# Stepwise replacements in a minibinder against a LytTR family regulator

The target was a LytTR family transcriptional regulator from Bacteroidota.

Target sequence: MYTFNNQEFLLFKKLEYIESVCDPDQFFRMNRQMLINRLAILSFEPYFNRKIVLQLKINLDEAAVVSRLKVSPFKDWLES

Starting binder sequence: PSAAEQRAVSGRLFSLADRIERVHRRVRRGELSPEEGRRQLRRIKRRIQAILNRYPGYVVSPRAALEAQQQQ

Folding the sequences together gives this model.
């Protein structure tokens, strides 16, 4: 069951609009809060709960975590 | 792009997404015809696409960015 408040849910919906327009070969929706360009990724490593954390070339101030359900699609996307 | 540029680009994209939601609402309320709504949506989506085509960074919701900074 969702624990997010209404404002957060509206922001996820807005990111969904942005995702629907982007080039899926270039951008990946790694979690509910982040959409990332392939070019921004420096490296990635295992993270708690079978997730992945990314290191980004441009901004290291934020944790860039691939959600558990997105890990396999993420790896497929990187190899494509 | 710098951290400041990444935040500015994300903000611009979310403002455009706000406009998409407003168009959907106006069509549901009958304030815009479906055809006029589709025209406005196409214009907004082209603007989003143009920004994304030139942007090598990432897009994050404003709330998620604030929470990530507090956890550092």

All structures and binding changes were predicted computationally, and none was measured.

## 1. E21D + H24K

After E21D + H24K, the binder was predicted to hold the target more loosely than the parent sequence, here the starting design, which was retained. In the binder's first helix, Asp21 preserved the salt bridge to target Lys13 and hydrogen bond to Tyr17, but Lys24 scarcely reached the Tyr17 ring that His24 had rested against. The binder also shifted, losing backbone hydrogen bonds to target Asn37.

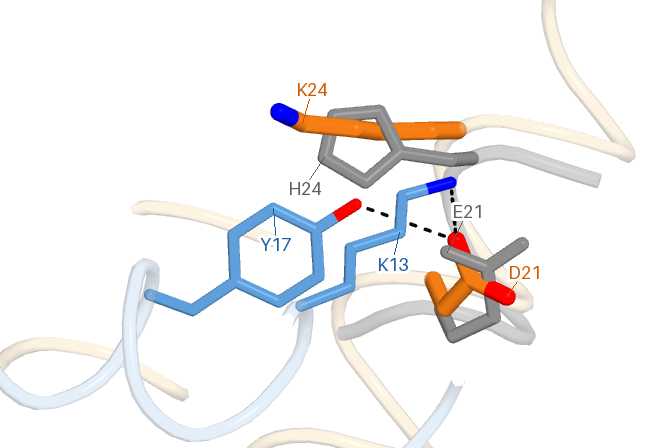
E21D + H24K beside target Lys13 and Tyr17, with old side chains gray, new ones orange and target residues blue. In every panel, a dashed line is a polar contact in that particular model; the discussion ignores those that don't recur across predictions.

## 2. F14Y + D18E

Predicted binding of the F14Y + D18E variant was greatly impaired. Binder Tyr14, like Phe14, lay against target Leu11, Lys14, Leu15 and Ile18, but brought a hydroxyl to this largely nonpolar helical surface. Binder Glu18 lacked the salt bridge from Asp18 to target Lys14. Either change could have been responsible.

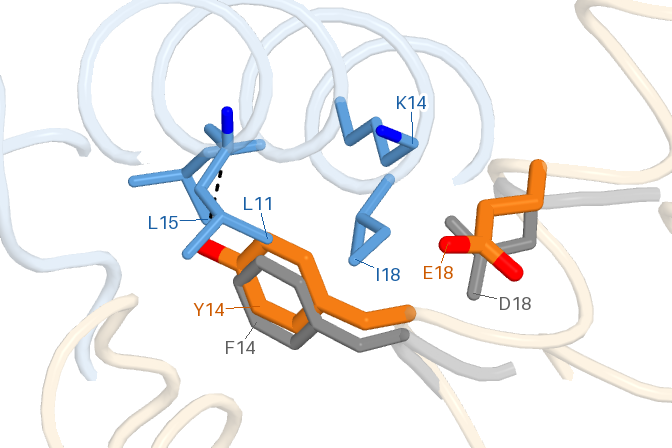
F14Y + D18E with target Leu11, Lys14, Leu15 and Ile18.

## 3. F14W + V60W

Once F14W + V60W was in the sequence, computed affinity was much lower. Binder Trp14 lost the contacts of Phe14 with target Leu15 and Ile18, while loop position 60 moved from target Met34 to Leu15 and Leu35. The binder changed position, possibly to accommodate the bulky indole rings.

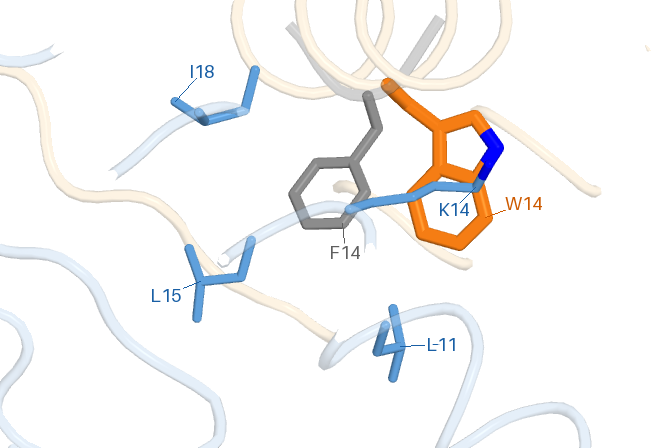
F14W with target Leu11, Lys14, Leu15 and Ile18.

## 4. Q49Y + P56F

Adding Q49Y + P56F was expected to make binding far weaker. Binder Gln49, in the second helix, had only grazed target Val21, whereas Pro56, in the following loop, had contacted target Leu39 and the Ala40 backbone. The variant could not be placed reliably, leaving the cause unresolved.

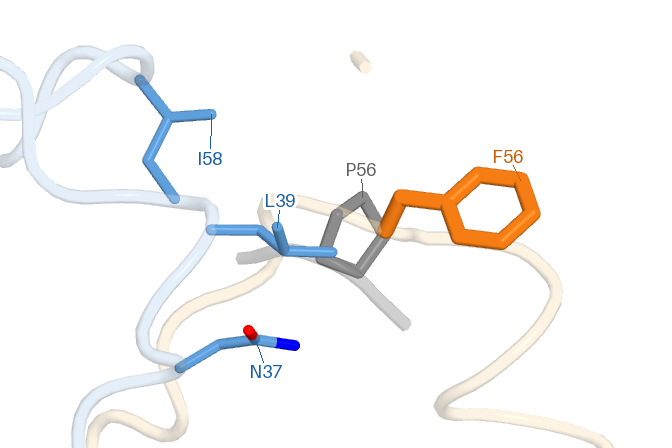
P56F with target Asn37, Leu39 and Ile58.

## 5. A3P

On this prediction, A3P would make binding much weaker. Neither residue at binder position 3 contacted the target consistently, yet the complex rearranged, and the first helix lost contacts with target Tyr17 and Ile18. Proline may have altered the start of that helix, although the contacts did not establish this.

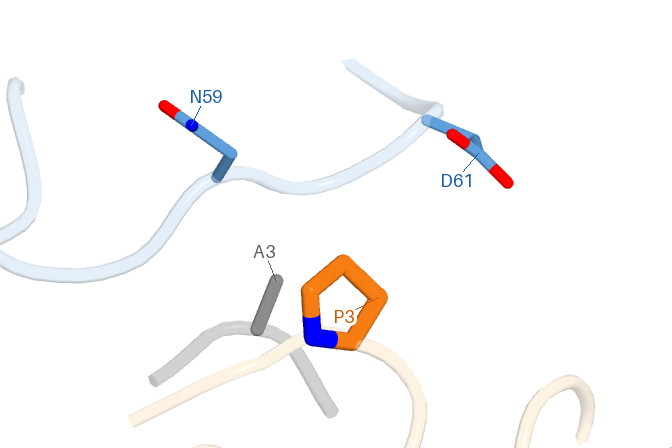
A3P with target Asn59 and Asp61.

## 6. Y58F + R63L

After Y58F + R63L, the modelled binder held the target far more loosely than the parent sequence. Binder Tyr58 had lain against target strand residues Met34, Ile36 and Leu56, contacts that Phe58 lacked. Position 63 was peripheral before and after. Binder Ser61 also lost its backbone hydrogen bond to target Gln33, suggesting a less securely seated loop.

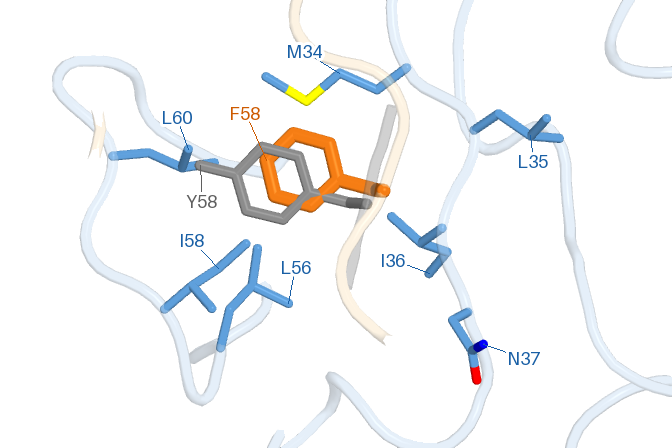
Y58F with target Met34, Ile36, Asn37, Leu56 and Ile58.

## 7. H24K

Predicted binding of the H24K variant was severely impaired. As in step 1, the flexible lysine hardly met target Tyr17, the binder shifted, and its loop lost backbone hydrogen bonds to target Asn37. The histidine ring may have helped to steady this particular arrangement.

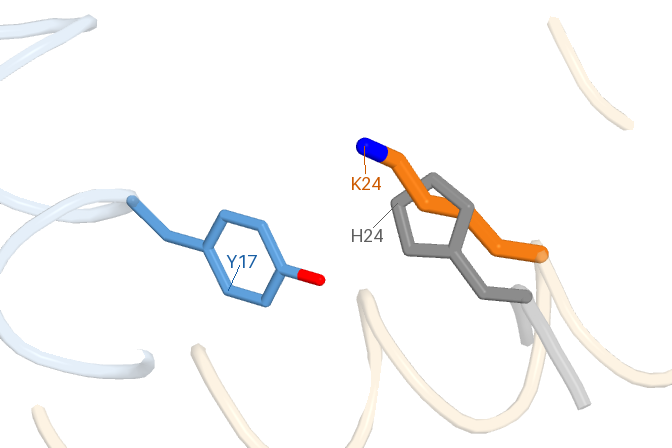
H24K with target Tyr17.

## 8. E21D + P62I

Once E21D + P62I was in the sequence, predicted affinity was higher, and this variant became the parent sequence. Binder Pro62, at the start of the third helix, had contacted only target Leu11. Ile62 also reached Phe12, Leu15 and Gln33, and formed a backbone hydrogen bond with Gln33, plausibly aided by the amide hydrogen that proline lacks.

Binder Asp21 lay against target Tyr17 and kept that hydrogen bond, without the Lys13 salt bridge in this model. The binder also repositioned, and Tyr58 left target Met34. The contacts pointed toward Ile62, but neither replacement was tested alone.

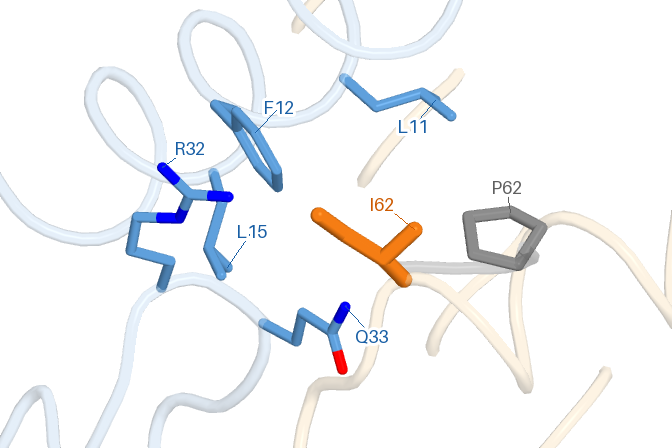
P62I with target Leu11, Phe12, Leu15, Arg32 and Gln33.

## 9. Q6N

Adding Q6N was expected to make binding tighter, and the replacement was carried forward. In the binder's first helix, Gln6 had touched target loop residues Ile58 and Leu60, while the shorter Asn6 touched only Ile58. The contacts did not explain the gain.

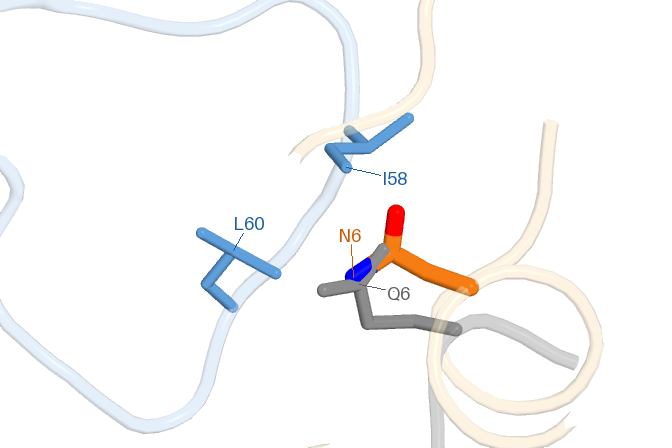
Q6N with target Ile58 and Leu60.

## 10. R19E + K45R

On this prediction, R19E + K45R would leave binding essentially unchanged, so the parent sequence was kept. The charge reversal at binder position 19 lay outside the interface. Arg45 rested against target Val21 as Lys45 had, presumably because both offer a long aliphatic stem.

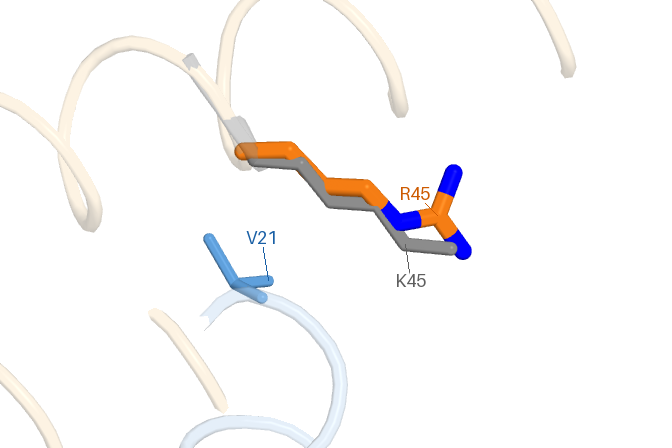
K45R with target Val21.

## 11. F14W + I48S

After F14W + I48S, the binder was predicted to grip the target much more loosely than the parent sequence. Binder Trp14 retained the partners of Phe14 this time, and Ser48 still touched target Val21, though with less nonpolar surface than isoleucine. Binder Asp21 lost its salt bridge to target Lys13, which had returned in the parent sequence. Poorer fit at either replaced position was plausible.

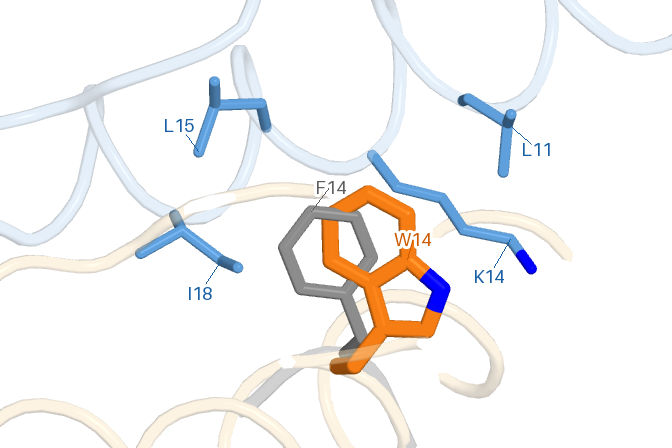
F14W with target Leu11, Lys14, Leu15 and Ile18.

## 12. H24K

Computed binding of the H24K variant was about the same, and the replacement was not adopted. Binder Lys24 again made little contact with target Tyr17, but unlike in step 7, the rest of the interface held. The replacements acquired since then may have reduced the dependence on His24.

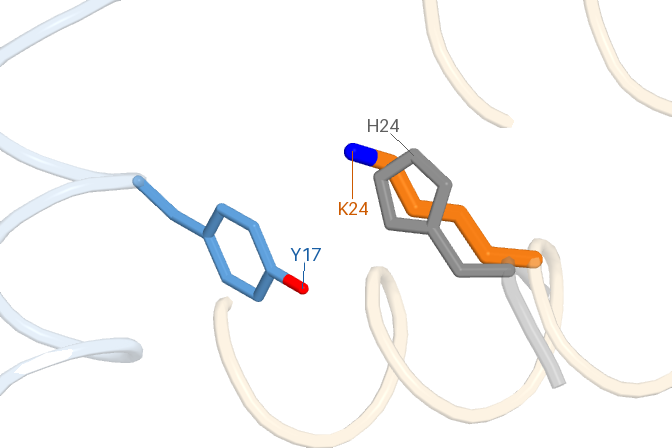
H24K with target Tyr17.

## 13. F14Q + A64V

Once F14Q + A64V was in the sequence, predicted affinity was far lower. Polar Gln14 only brushed the target helix that binder Phe14 had covered, and binder Ile62 lost target Phe12. Binder Ala64 had been marginal and Val64 made no consistent contact, so removal of the aromatic ring seemed the likelier cause.

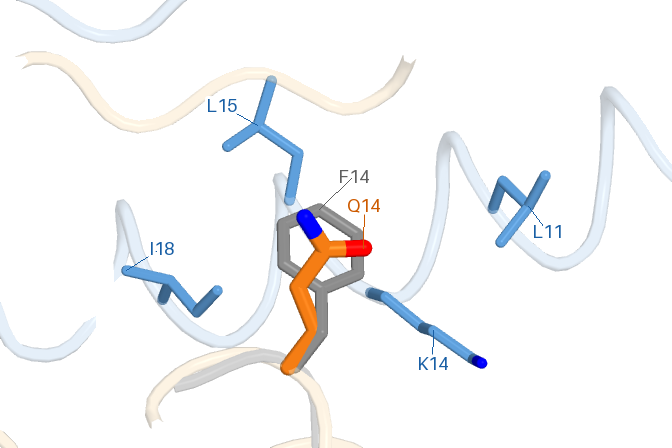
F14Q with target Leu11, Lys14, Leu15 and Ile18.

## 14. I48L + R63K

Adding I48L + R63K was expected to make little difference to binding, and neither was kept. Binder Leu48 preserved the nonpolar contact with target Val21. Binder Lys63 stayed against target Glu62 but lacked the hydrogen bond from Arg63 to the target Asp61 backbone, which therefore appeared dispensable in this pairing.

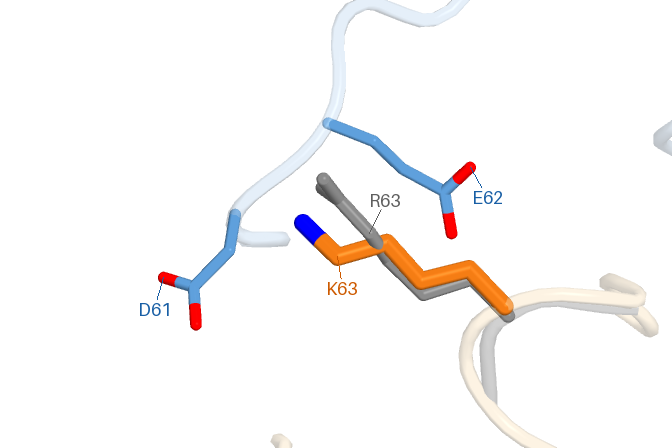
R63K with target Asp61 and Glu62.

## 15. Q49L

On this prediction, Q49L would make binding about the same, and the parent sequence stood. Binder Gln49 had by then come to lie against target Val21 and hydrogen-bond to its backbone. Leu49 kept only the packing, and its greater hydrophobicity may have offset the lost bond.

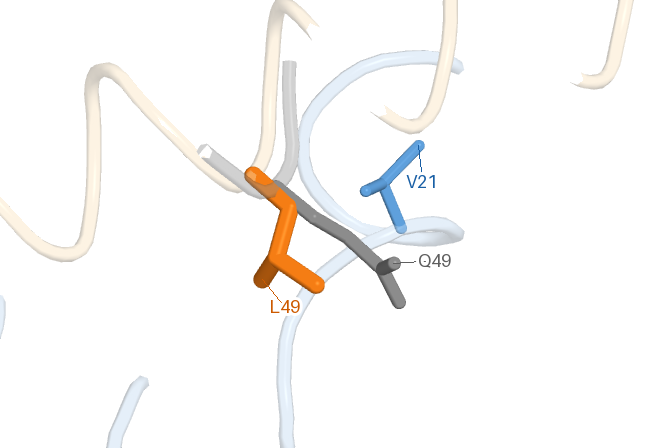
Q49L with target Val21.

## 16. L52K + R63P

After L52K + R63P, the modelled binder held the target much more loosely than the parent sequence. Binder Leu52, in the second helix, had contacted target Cys22 and Phe27. Lys52 retained only Phe27 and brought a charge to this nonpolar patch. Binder Pro63 lost the hydrogen bond to target Asp61, and neighboring Ser61 lost its bond to target Glu62. Both replacements may have contributed.

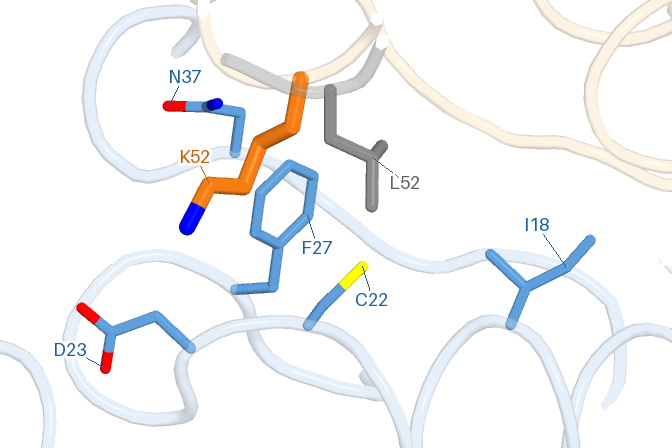
L52K with target Ile18, Cys22, Asp23, Phe27 and Asn37.

## 17. G57L + Y58A

Predicted binding of the G57L + Y58A variant was improved, and it became the parent sequence. Where binder Gly57 had merely skimmed the surface, Leu57 packed against target Leu39, Ala40, Lys57 and Ile58. Binder Tyr58, by then contributing only a backbone hydrogen bond to target Asn37, gave way to an alanine with little contact. Binder Arg7 also gained a salt bridge to target Asp61. The leucine probably supplied useful nonpolar burial, although its effect was not isolated.

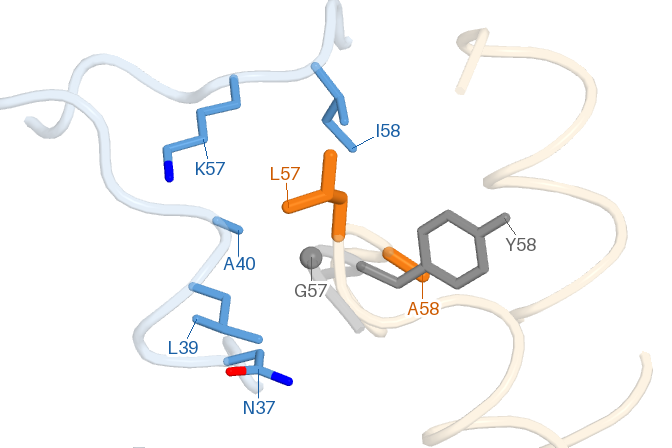
G57L + Y58A with target Asn37, Leu39, Ala40, Lys57 and Ile58.

## 18. R7K + L52K

Once R7K + L52K was in the sequence, computed affinity was much lower. Binder Lys7 did not reproduce the salt bridge from Arg7 to target Asp61. Binder Lys52 touched target Cys22 as well as Phe27, yet the variant fared poorly, as in step 16, consistent with a penalty for placing charge there.

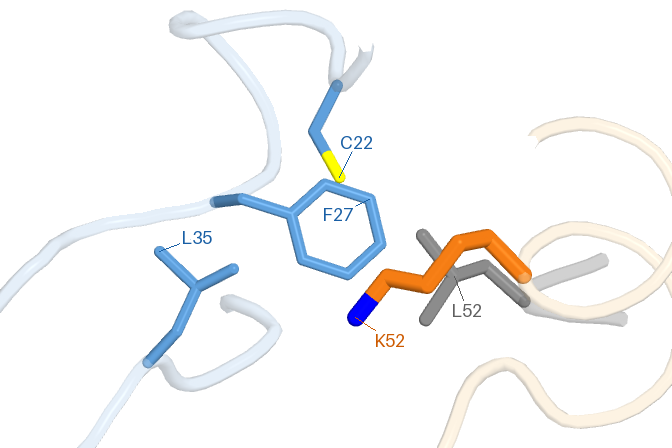
L52K with target Cys22, Phe27 and Leu35.

## 19. I48V + V60W

Adding I48V + V60W was expected to make binding far weaker, and the pair was discarded. Binder Val48 still met target Val21. Binder Trp60 kept the backbone hydrogen bond to target Leu35 but exchanged Leu15 for packing against Phe27 and Leu35, while binder Leu57 lost target Lys57 and Ile58. The large ring may have displaced the loop.

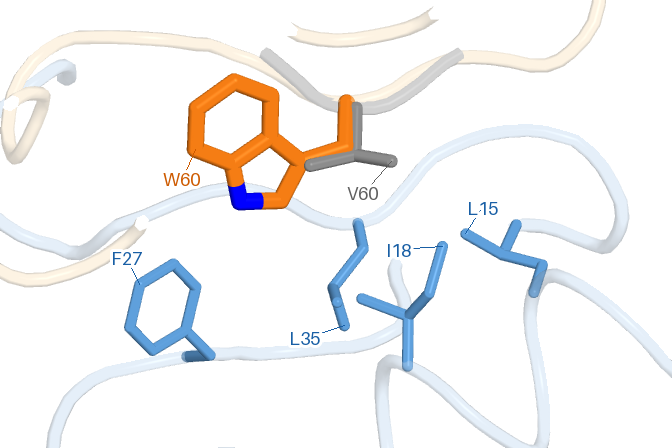
V60W with target Leu15, Ile18, Phe27 and Leu35.

## Final design and interface preferences

The best design came from step 17 and carried Q6N + E21D + G57L + Y58A + P62I. It was predicted to bind far better than the starting sequence, with a confidently modelled interface.

Final binder sequence: PSAAENRAVSGRLFSLADRIDRVHRRVRRGELSPEEGRRQLRRIKRRIQAILNRYPLAVVSIRAALEAQQQQ

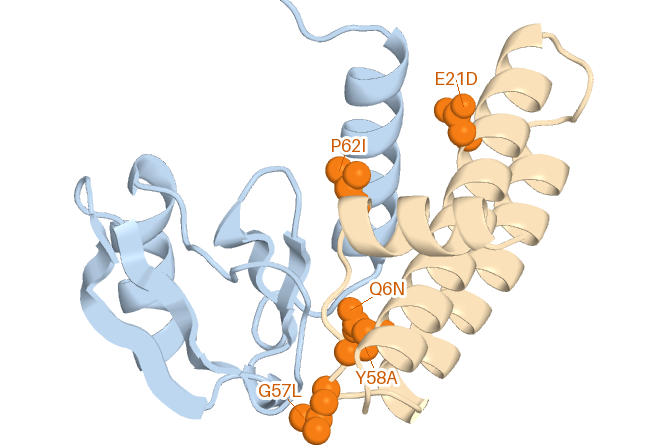
The final complex, with the target pale blue, the binder pale orange and side chains differing from the start as orange spheres.

The predictions favored nonpolar coverage of the target's helical face and adjoining patches. This came from binder Phe14 against target Leu11, Leu15 and Ile18, Ile62 against Leu11 and Phe12, and Leu57 against Leu39, Ala40 and Ile58. Binder Leu52 covered target Phe27, and either isoleucine or leucine at position 48 suited target Val21.

The favored design also paired binder Asp18, Asp21 and Arg7 with target Lys14, Lys13 and Asp61, respectively. Backbone hydrogen bonds joined binder Pro56, Val60 and Ile62 to target Asn37, Leu35 and Gln33, and asparagine was preferred to glutamine at binder position 6. Binder positions 19, 45 and 49 tolerated some variation, while position 24 depended on the surrounding sequence.

The predictions disfavored proline at binder position 3. With the caveat that these were tested only in pairs, they also argued against tyrosine, tryptophan or glutamine at position 14, lysine at position 52 and tryptophan at position 60.